Designing a minibinder against a bacterial MPN domain-containing protein

The target is a bacterial MPN domain-containing protein, with the sequence: MNNQRETIYKCKFRTVTLKVREKRPKYRADSPKATFEFARKIYEKLDDDQEHLTVLFLNTKNEITGFKTIFSGAQDSAPIDPKIIFRNALLFGAMSIILIHNHPSGNVRPSRDDILATRKLRKAGKFLDIKVLDHIIISRDTFYSMAHEHKL

The starting binder, which serves as the first baseline, is: DAIEIIDLILDFAEKLFDNDDDLSDEEIHDEAQKYFGKAKKAAKNNKDIKDALDAALDKFFDDDFPNLGVFIRDLIKKIIQ

Predicted starting complex, target first:
Amino acid sequence: MNNQRETIYKCKFRTVTLKVREKRPKYRADSPKATFEFARKIYEKLDDDQEHLTVLFLNTKNEITGFKTIFSGAQDSAPIDPKIIFRNALLFGAMSIILIHNHPSGNVRPSRDDILATRKLRKAGKFLDIKVLDHIIISRDTFYSMAHEHKL
Amino acid sequence: DAIEIIDLILDFAEKLFDNDDDLSDEEIHDEAQKYFGKAKKAAKNNKDIKDALDAALDKFFDDDFPNLGVFIRDLIKKIIQ
């Protein structure tokens, strides 16, 4: 019955479930920098020449309990789609989420569309009782946190 | 399967989110019956999910609309179990 979500999936758009144990190092998203250091490990395994949108799934303690890269593409950013994001969050059982994406250029400044889409997502999340805590644009060495920069 | 049912409930939630100030209680009731009806069809032979959908719909109307977001999340948790 108590599976502790020790499931690791293998596919292009797979959900990664992180094992949560009291005596293991916990992946806490207590700050944008802590979140960046975790997300950096995900993005090391992704192509730099594509835009990837990743959703981090969090429990009530702000521990990252899983993640899924839900979009990859080389063209204009695919719209941030609330239905797809919240379908995945609900299937995982997430209490809150953090969005991560990169720009192939390495520039971490959000576009206007990134900001507007994130705000729409946050409104939908309030309706579904799933908080959108942050949207972080990531590169190899730095990041932009919309929460930290007051763009949420 | 579970994904199709979740998508139908998310479609219902999106309908309410886009129109939350414009829908009467009767219109909300009609939309809920419509989308939960589709979700029950998608459940096919799964009596447990059908019963969960019926119970959630009944509770949704018994508990008052102000808690809609929490209710939808609770319903989806029950469907996923």

All structures and effects described here are computed, and none is measured by experiment.

Does the D7W mutant, altered in the binder's helix 1, represent an improvement in binding to the target?

Result: No, a predicted regression. In the baseline, Asp7 rests against the target's Lys83 and Arg87 and forms a salt bridge with the arginine. With tryptophan there, no reliable complex emerges. A bulky, neutral ring is probably a poor substitute for a small acid beside two positive charges.

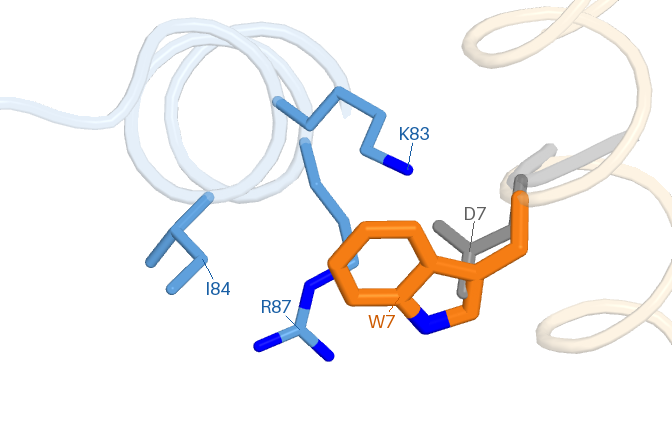
The D7W swap beside the target's Lys83, Ile84 and Arg87, with the old side chain in gray, the new one in orange and target residues in blue. Dashes in these pictures mark polar contacts in a single prediction; only those that persist from model to model count as bonds in the text.

True or false: A13E, in helix 1, would boost the binder's affinity for the target.

Result: False; predicted affinity stays level, and the baseline stands. Ala13 touches the target's Phe127, while glutamate also reaches Ala124 and Leu128. The binder's Phe60 picks up Phe127 too, but its Leu10 loses the target's Leu90 and its Phe17 loses Ala124. The gains and losses may simply cancel.

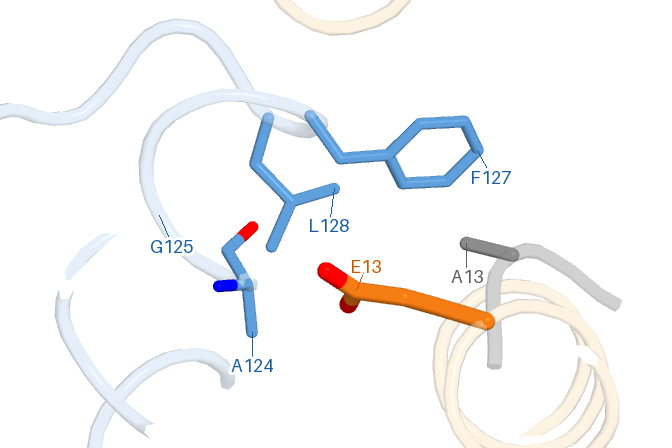
The A13E swap with the target's Ala124, Gly125, Phe127 and Leu128.

Will R73I, in helix 4, let the binder engage the target more strongly?

Result: No, less strongly in the prediction. Arg73 hydrogen-bonds to the backbone of the target's Ala94 and lies against Met95. Isoleucine keeps neither contact and only grazes the target's Leu90 and Leu128. The position seems to need arginine's reach and polar tip, so Arg73 stays.

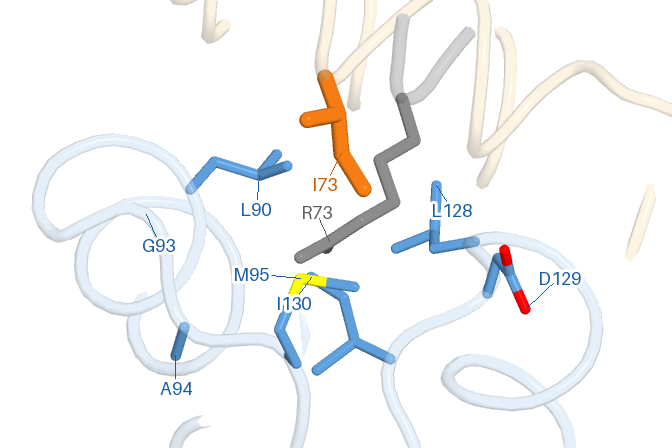
The R73I swap among target residues including Leu90, Ala94, Met95 and Leu128.

Does the L16A mutant, with a shorter side chain in helix 1, improve on the baseline?

Result: No; predicted binding is neither better nor worse, and the swap is not kept. Leu16 leans on the target's Phe127, whereas alanine makes no lasting contact. Losing that contact at so little cost suggests that it contributes little.

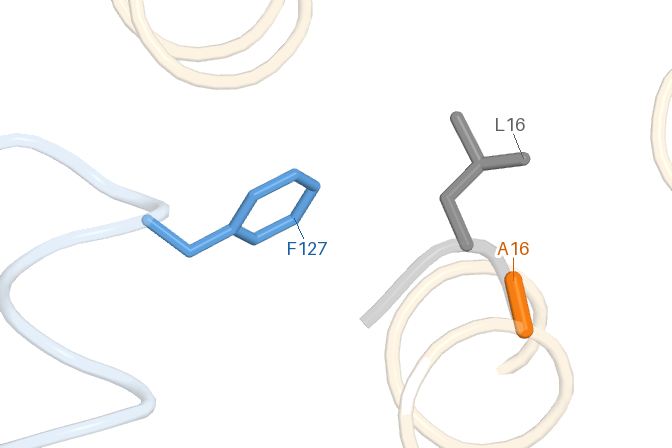
The L16A swap near the target's Phe127.

True or false: G69L, in helix 4, would raise the binder's affinity.

Result: False; computed affinity goes down. Gly69 just brushes the target's Phe127, Leu128 and Asp129, and the leucine mutant has no dependable docked structure. Glycine's lack of a side chain may be what lets the helix approach this part of the target.

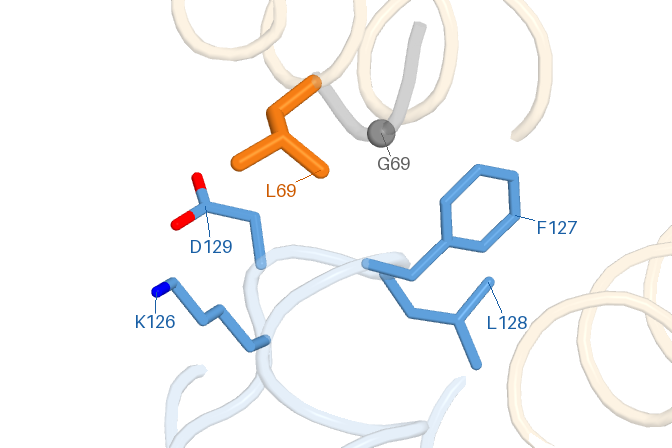
The G69L swap with the target's Lys126, Phe127, Leu128 and Asp129.

Will D7Y, in helix 1, give the binder a stronger hold on the target?

Result: No, a much weaker one is predicted. Tyrosine removes the charge with which Asp7 pairs with the target's Arg87, and the mutant cannot be placed on the target with confidence. Its hydroxyl evidently does not make an aromatic ring a workable replacement beside the target's Lys83 and Arg87.

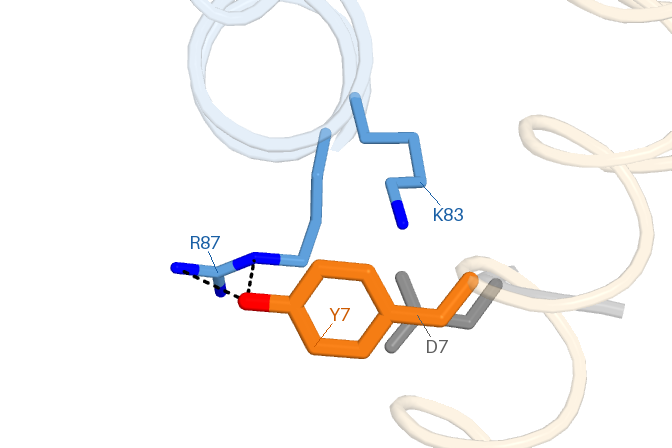
The D7Y swap next to the target's Lys83 and Arg87.

Does the D7Q mutant, changed at the same helix 1 position, bind better than the baseline?

Result: No, the prediction is a regression. Gln7 hydrogen-bonds to the target's Arg87 but lacks aspartate's salt bridge and its packing against Lys83 and Arg87. The binder's Leu10 also loses Lys83, and a new salt bridge from the binder's Glu14 to that lysine does not make up the difference. Since tryptophan, tyrosine and glutamine all fall short, the negative charge likely matters. Asp7 stays.

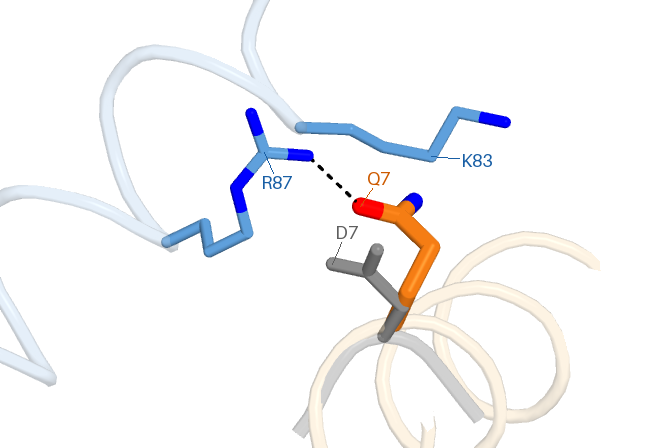
The D7Q swap alongside the target's Lys83 and Arg87.

True or false: I3F, near the start of helix 1, would boost affinity for the target.

Result: False; modelled affinity holds about level, so Ile3 remains. Isoleucine only skims the target's Arg87, while phenylalanine settles against Leu91. Meanwhile the binder's Arg73 loses its hydrogen bond to the backbone of the target's Ala94, which may offset the new hydrophobic contact.

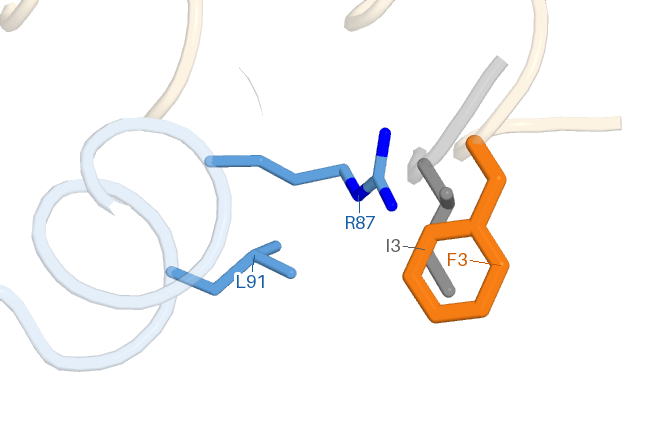
The I3F swap with the target's Arg87 and Leu91.

Will A13K, in helix 1, let the binder engage the target more strongly?

Result: No, far less strongly according to the prediction. Ala13 sits against the target's Phe127, and with lysine in its place no convincing complex forms. Length alone is an unlikely explanation, because glutamate is tolerated. The positive charge may be unwelcome on a target helix that already carries Lys120, Lys123 and Lys126.

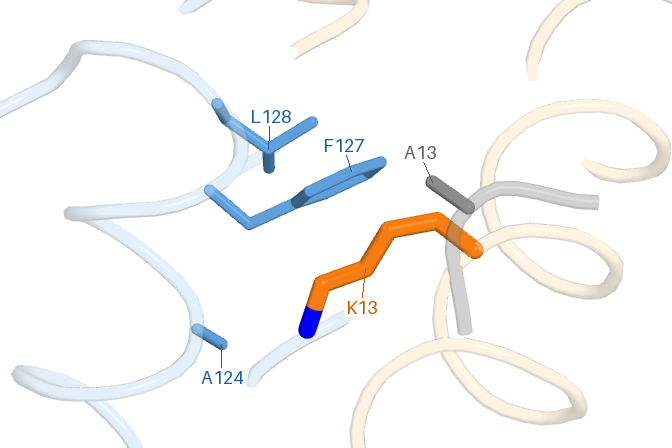
The A13K swap facing the target's Ala124, Phe127 and Leu128.

Does the L10F mutant, with an aromatic ring in helix 1, represent an improvement?

Result: No, a large predicted regression. Leu10 nestles among the target's Lys83, Phe86, Arg87, Leu90 and Leu128, bridging two target helices. The phenylalanine mutant yields no trustworthy binding arrangement. The pocket probably suits leucine's shape too closely to accept a larger, rigid ring, even an equally hydrophobic one.

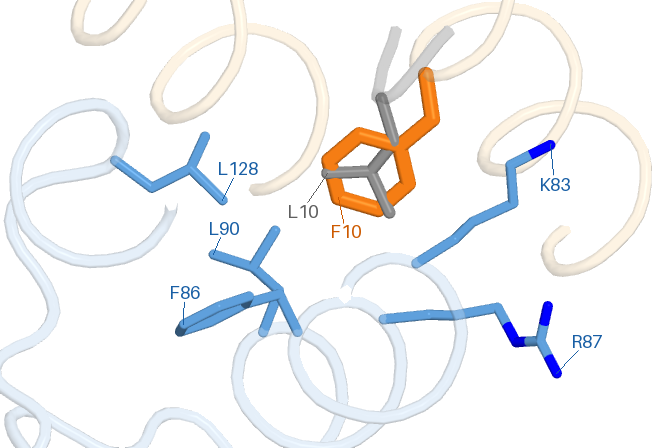
The L10F swap amid the target's Lys83, Phe86, Arg87, Leu90 and Leu128.

True or false: I80K, near the end of helix 4, would increase the binder's affinity.

Result: True, predicted affinity goes up by a large margin, and this mutant becomes the baseline. Isoleucine and lysine both make only glancing contact with the target's Leu91, so direct contacts do not explain the gain. Elsewhere, the binder's Arg73 now packs against the target's Leu90 and its Ile76 against Leu91, while its Leu10 leaves Leu90. The binder's Glu14 also comes close to the target's Asp81, a like charge. Helix 4 may be seating itself better, though the cause is uncertain.

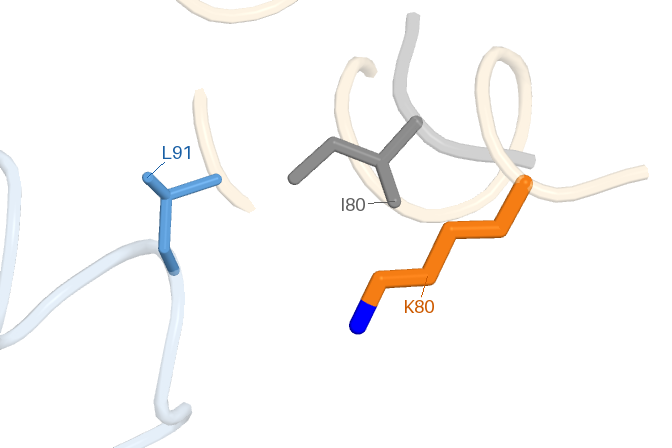
The I80K swap near the target's Leu91, with the old binder laid onto the new pose.

Will L16F, in helix 1, let the new baseline engage the target more strongly?

Result: No, less strongly in the model, and Leu16 stays. Phenylalanine lies against the target's Phe127 just as leucine does, and the binder's Phe17 gains a contact with the target's Pro82. These contacts do not account for the decline. Together with the neutral alanine swap, the result suggests that extra bulk earns nothing here.

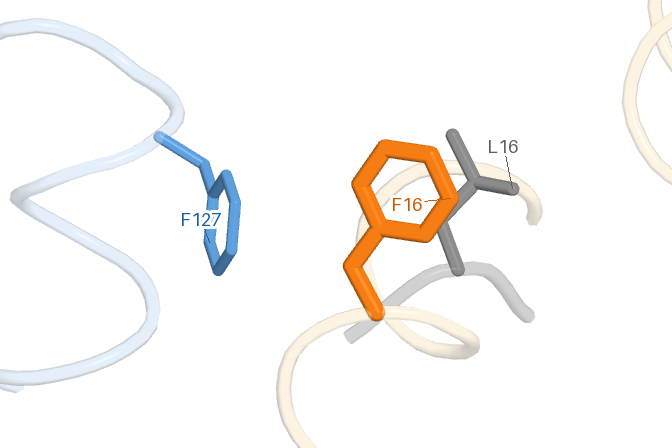
The L16F swap beside the target's Phe127.

Does the A13V mutant, with a branched side chain in helix 1, improve binding?

Result: No, a computed regression. Valine extends alanine's contact with the target's Phe127 to Ala124 and Leu128. The binder's Leu10 gains the target's Phe86, and its Phe60 gains Phe127. However, the helix 4 contacts that came with I80K disappear: Arg73 leaves the target's Leu90, and Ile76 leaves Leu91. Added packing on one helix may come at the other's expense, and Ala13 is retained.

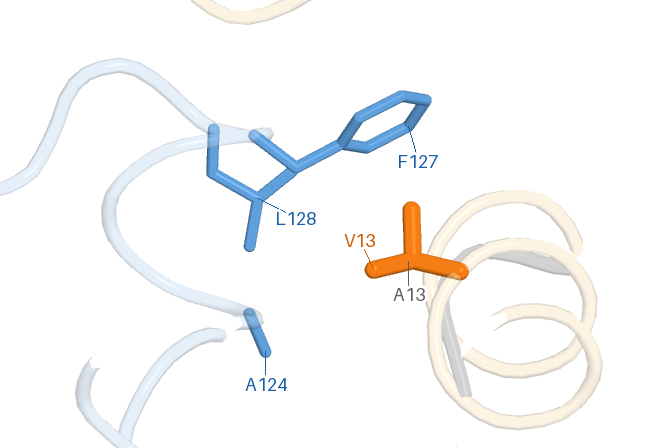
The A13V swap with the target's Ala124, Phe127 and Leu128, the old binder laid onto the new pose.

True or false: D74R, a charge reversal in helix 4, would boost affinity.

Result: False; expected affinity stays level, and the baseline is unchanged. Neither aspartate nor arginine makes sustained contact with the target, which probably explains why the charge matters so little. The binder's Asn67 gains a hydrogen bond to the backbone of the target's Phe127, with no clear benefit.

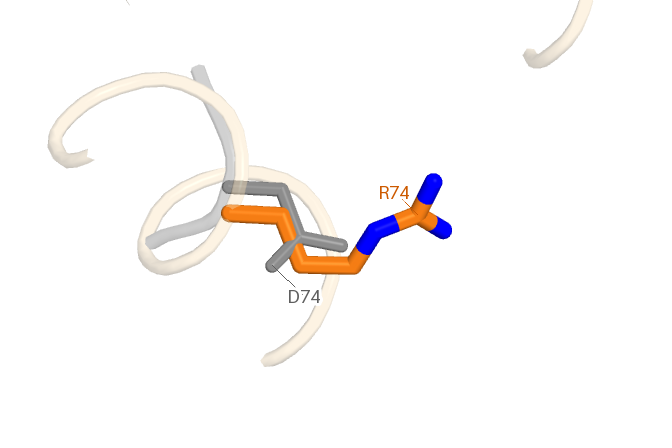
The D74R swap, with no target residue close enough to be drawn.

Will V70A, in helix 4, let the binder grip the target more strongly?

Result: No, about as strongly in the prediction, so Val70 remains. Valine lightly touches the target's Asp129, and alanine loses that contact. The binder's Asn67 gains a hydrogen bond to Asp129 while its Arg73 loses a salt bridge to the same residue. Its Glu14 also no longer sits close to the target's Asp81. These changes appear to balance.

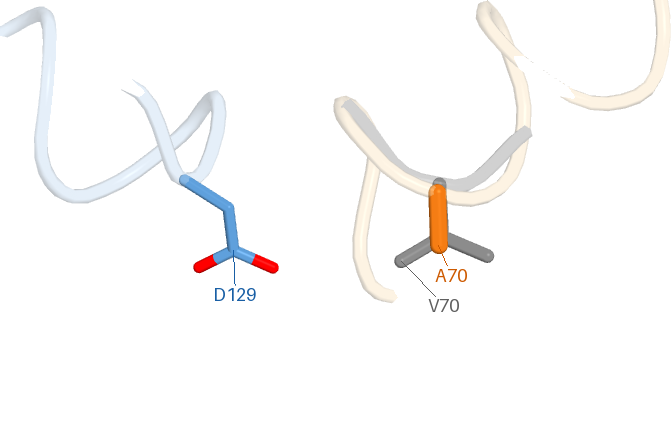
The V70A swap near the target's Asp129.

Does the E14L mutant, which removes a charge from helix 1, represent an improvement?

Result: Yes, a predicted improvement, and it becomes the baseline, carrying I80K with it. Glu14 lies near the target's Asp81, where the like charges should repel. Leucine instead packs against the target's Pro82 and Lys83. The binder's Leu10 gains the target's Phe86, its Val70 rests on Asp129, and its Asn67 hydrogen-bonds to the backbone of Phe127. In exchange, its Ile6 loses Leu91 and its Arg73 loses Leu90. Trading a repulsion for nonpolar packing plausibly drives the gain.

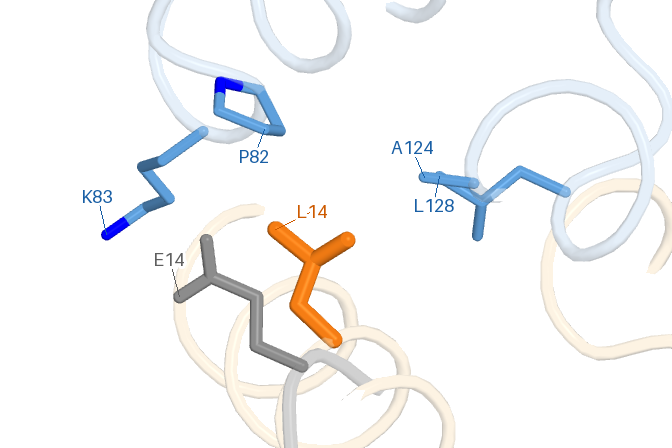
The E14L swap with the target's Pro82, Lys83, Ala124 and Leu128.

True or false: G69K, in helix 4, would raise affinity above the new baseline.

Result: False; predicted affinity drops sharply, and Gly69 stays. Glycine has only faint contact with the target's Leu90 and Leu128. Lysine presses against Leu128 and Asp129 but forms no salt bridge with the aspartate. The binder's Ile6 regains the target's Leu91, while its Asn67 loses the bond to Phe127 and its Val70 loses Asp129. As with leucine, a long side chain here probably obstructs a close approach.

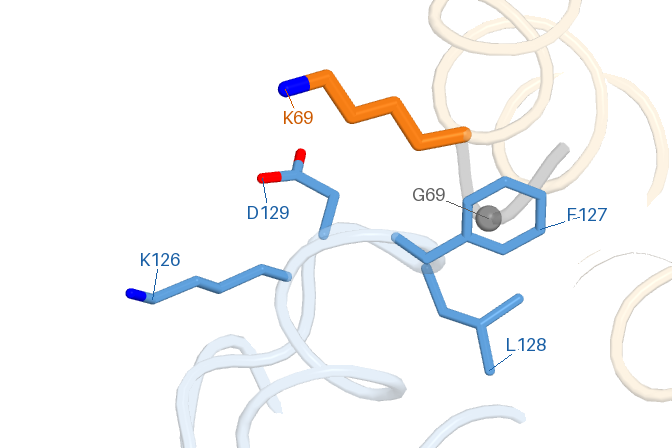
The G69K swap beside the target's Lys126, Phe127, Leu128 and Asp129.

Will A13L, in helix 1, let the binder engage the target more strongly?

Result: No, less strongly as modelled, so Ala13 stays. In this baseline alanine only grazes the target's Phe127 and Leu128, whereas leucine packs against Leu128. The binder's Ile6 regains the target's Leu91, but its Leu16 and Asn67 lose Phe127 and its Val70 loses Asp129. Like valine, leucine seems to gain local contact while unsettling contacts elsewhere. Glutamate's neutral outcome, on the starting binder, shows that size is not the whole explanation.

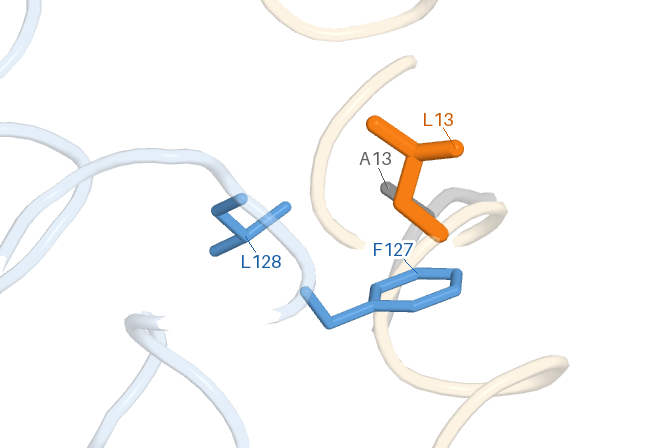
The A13L swap facing the target's Phe127 and Leu128.

The best design carries I80K and E14L. It has a confidently modelled interface and is predicted to bind far better than the starting binder. Its sequence is: DAIEIIDLILDFALKLFDNDDDLSDEEIHDEAQKYFGKAKKAAKNNKDIKDALDAALDKFFDDDFPNLGVFIRDLIKKIKQ

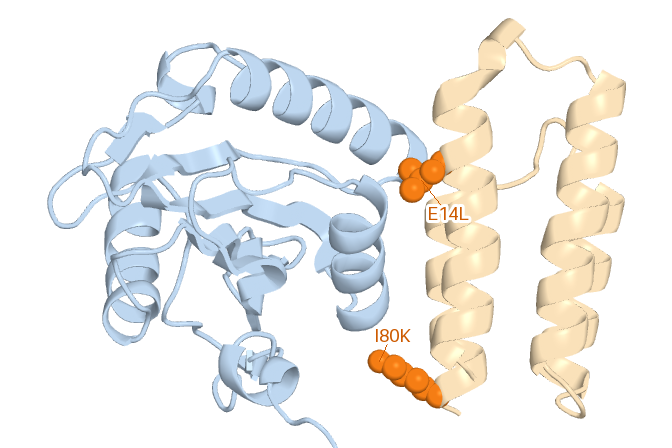
The whole final complex, with the target in pale blue, the binder in pale orange and the side chains that differ from the start as orange spheres.

The predictions favor a binder that covers a hydrophobic patch on the target, formed by Phe86, Leu90, Leu91, Phe127 and Leu128, and meets the charges around it. On binder helix 1, that means leucine at position 10 to fit between the target helices, a small acid at 7 to pair with the target's Arg87, and leucine at 14 against Pro82 and Lys83. In the final model, the binder's Phe17 also covers the target's Lys120, Lys123, Ala124 and Phe127, while its Asp11 and Asp18 pair with Lys83 and Lys120, though no swap tests these three positions.

On binder helix 4, the predictions favor glycine at 69 and arginine at 73, whose long polar side chain reaches the target's Ala94, Met95 and Asp129. Lysine is strongly preferred to isoleucine at 80, for reasons the contacts leave open. The binder's Ile72 and Ile76, both untested, supply packing on the target's Leu90, and Ile76 also reaches Leu91.

The predictions argue against removing the acid at binder position 7, against phenylalanine at 10 or 16, against long side chains at 69, and against lysine or larger hydrophobic residues at 13. The swaps tried at 3, 70 and 74 make little difference. Against this target, a side chain that adds contacts of its own often does so while other contacts are lost, so the fit of both binder helices has to be judged together.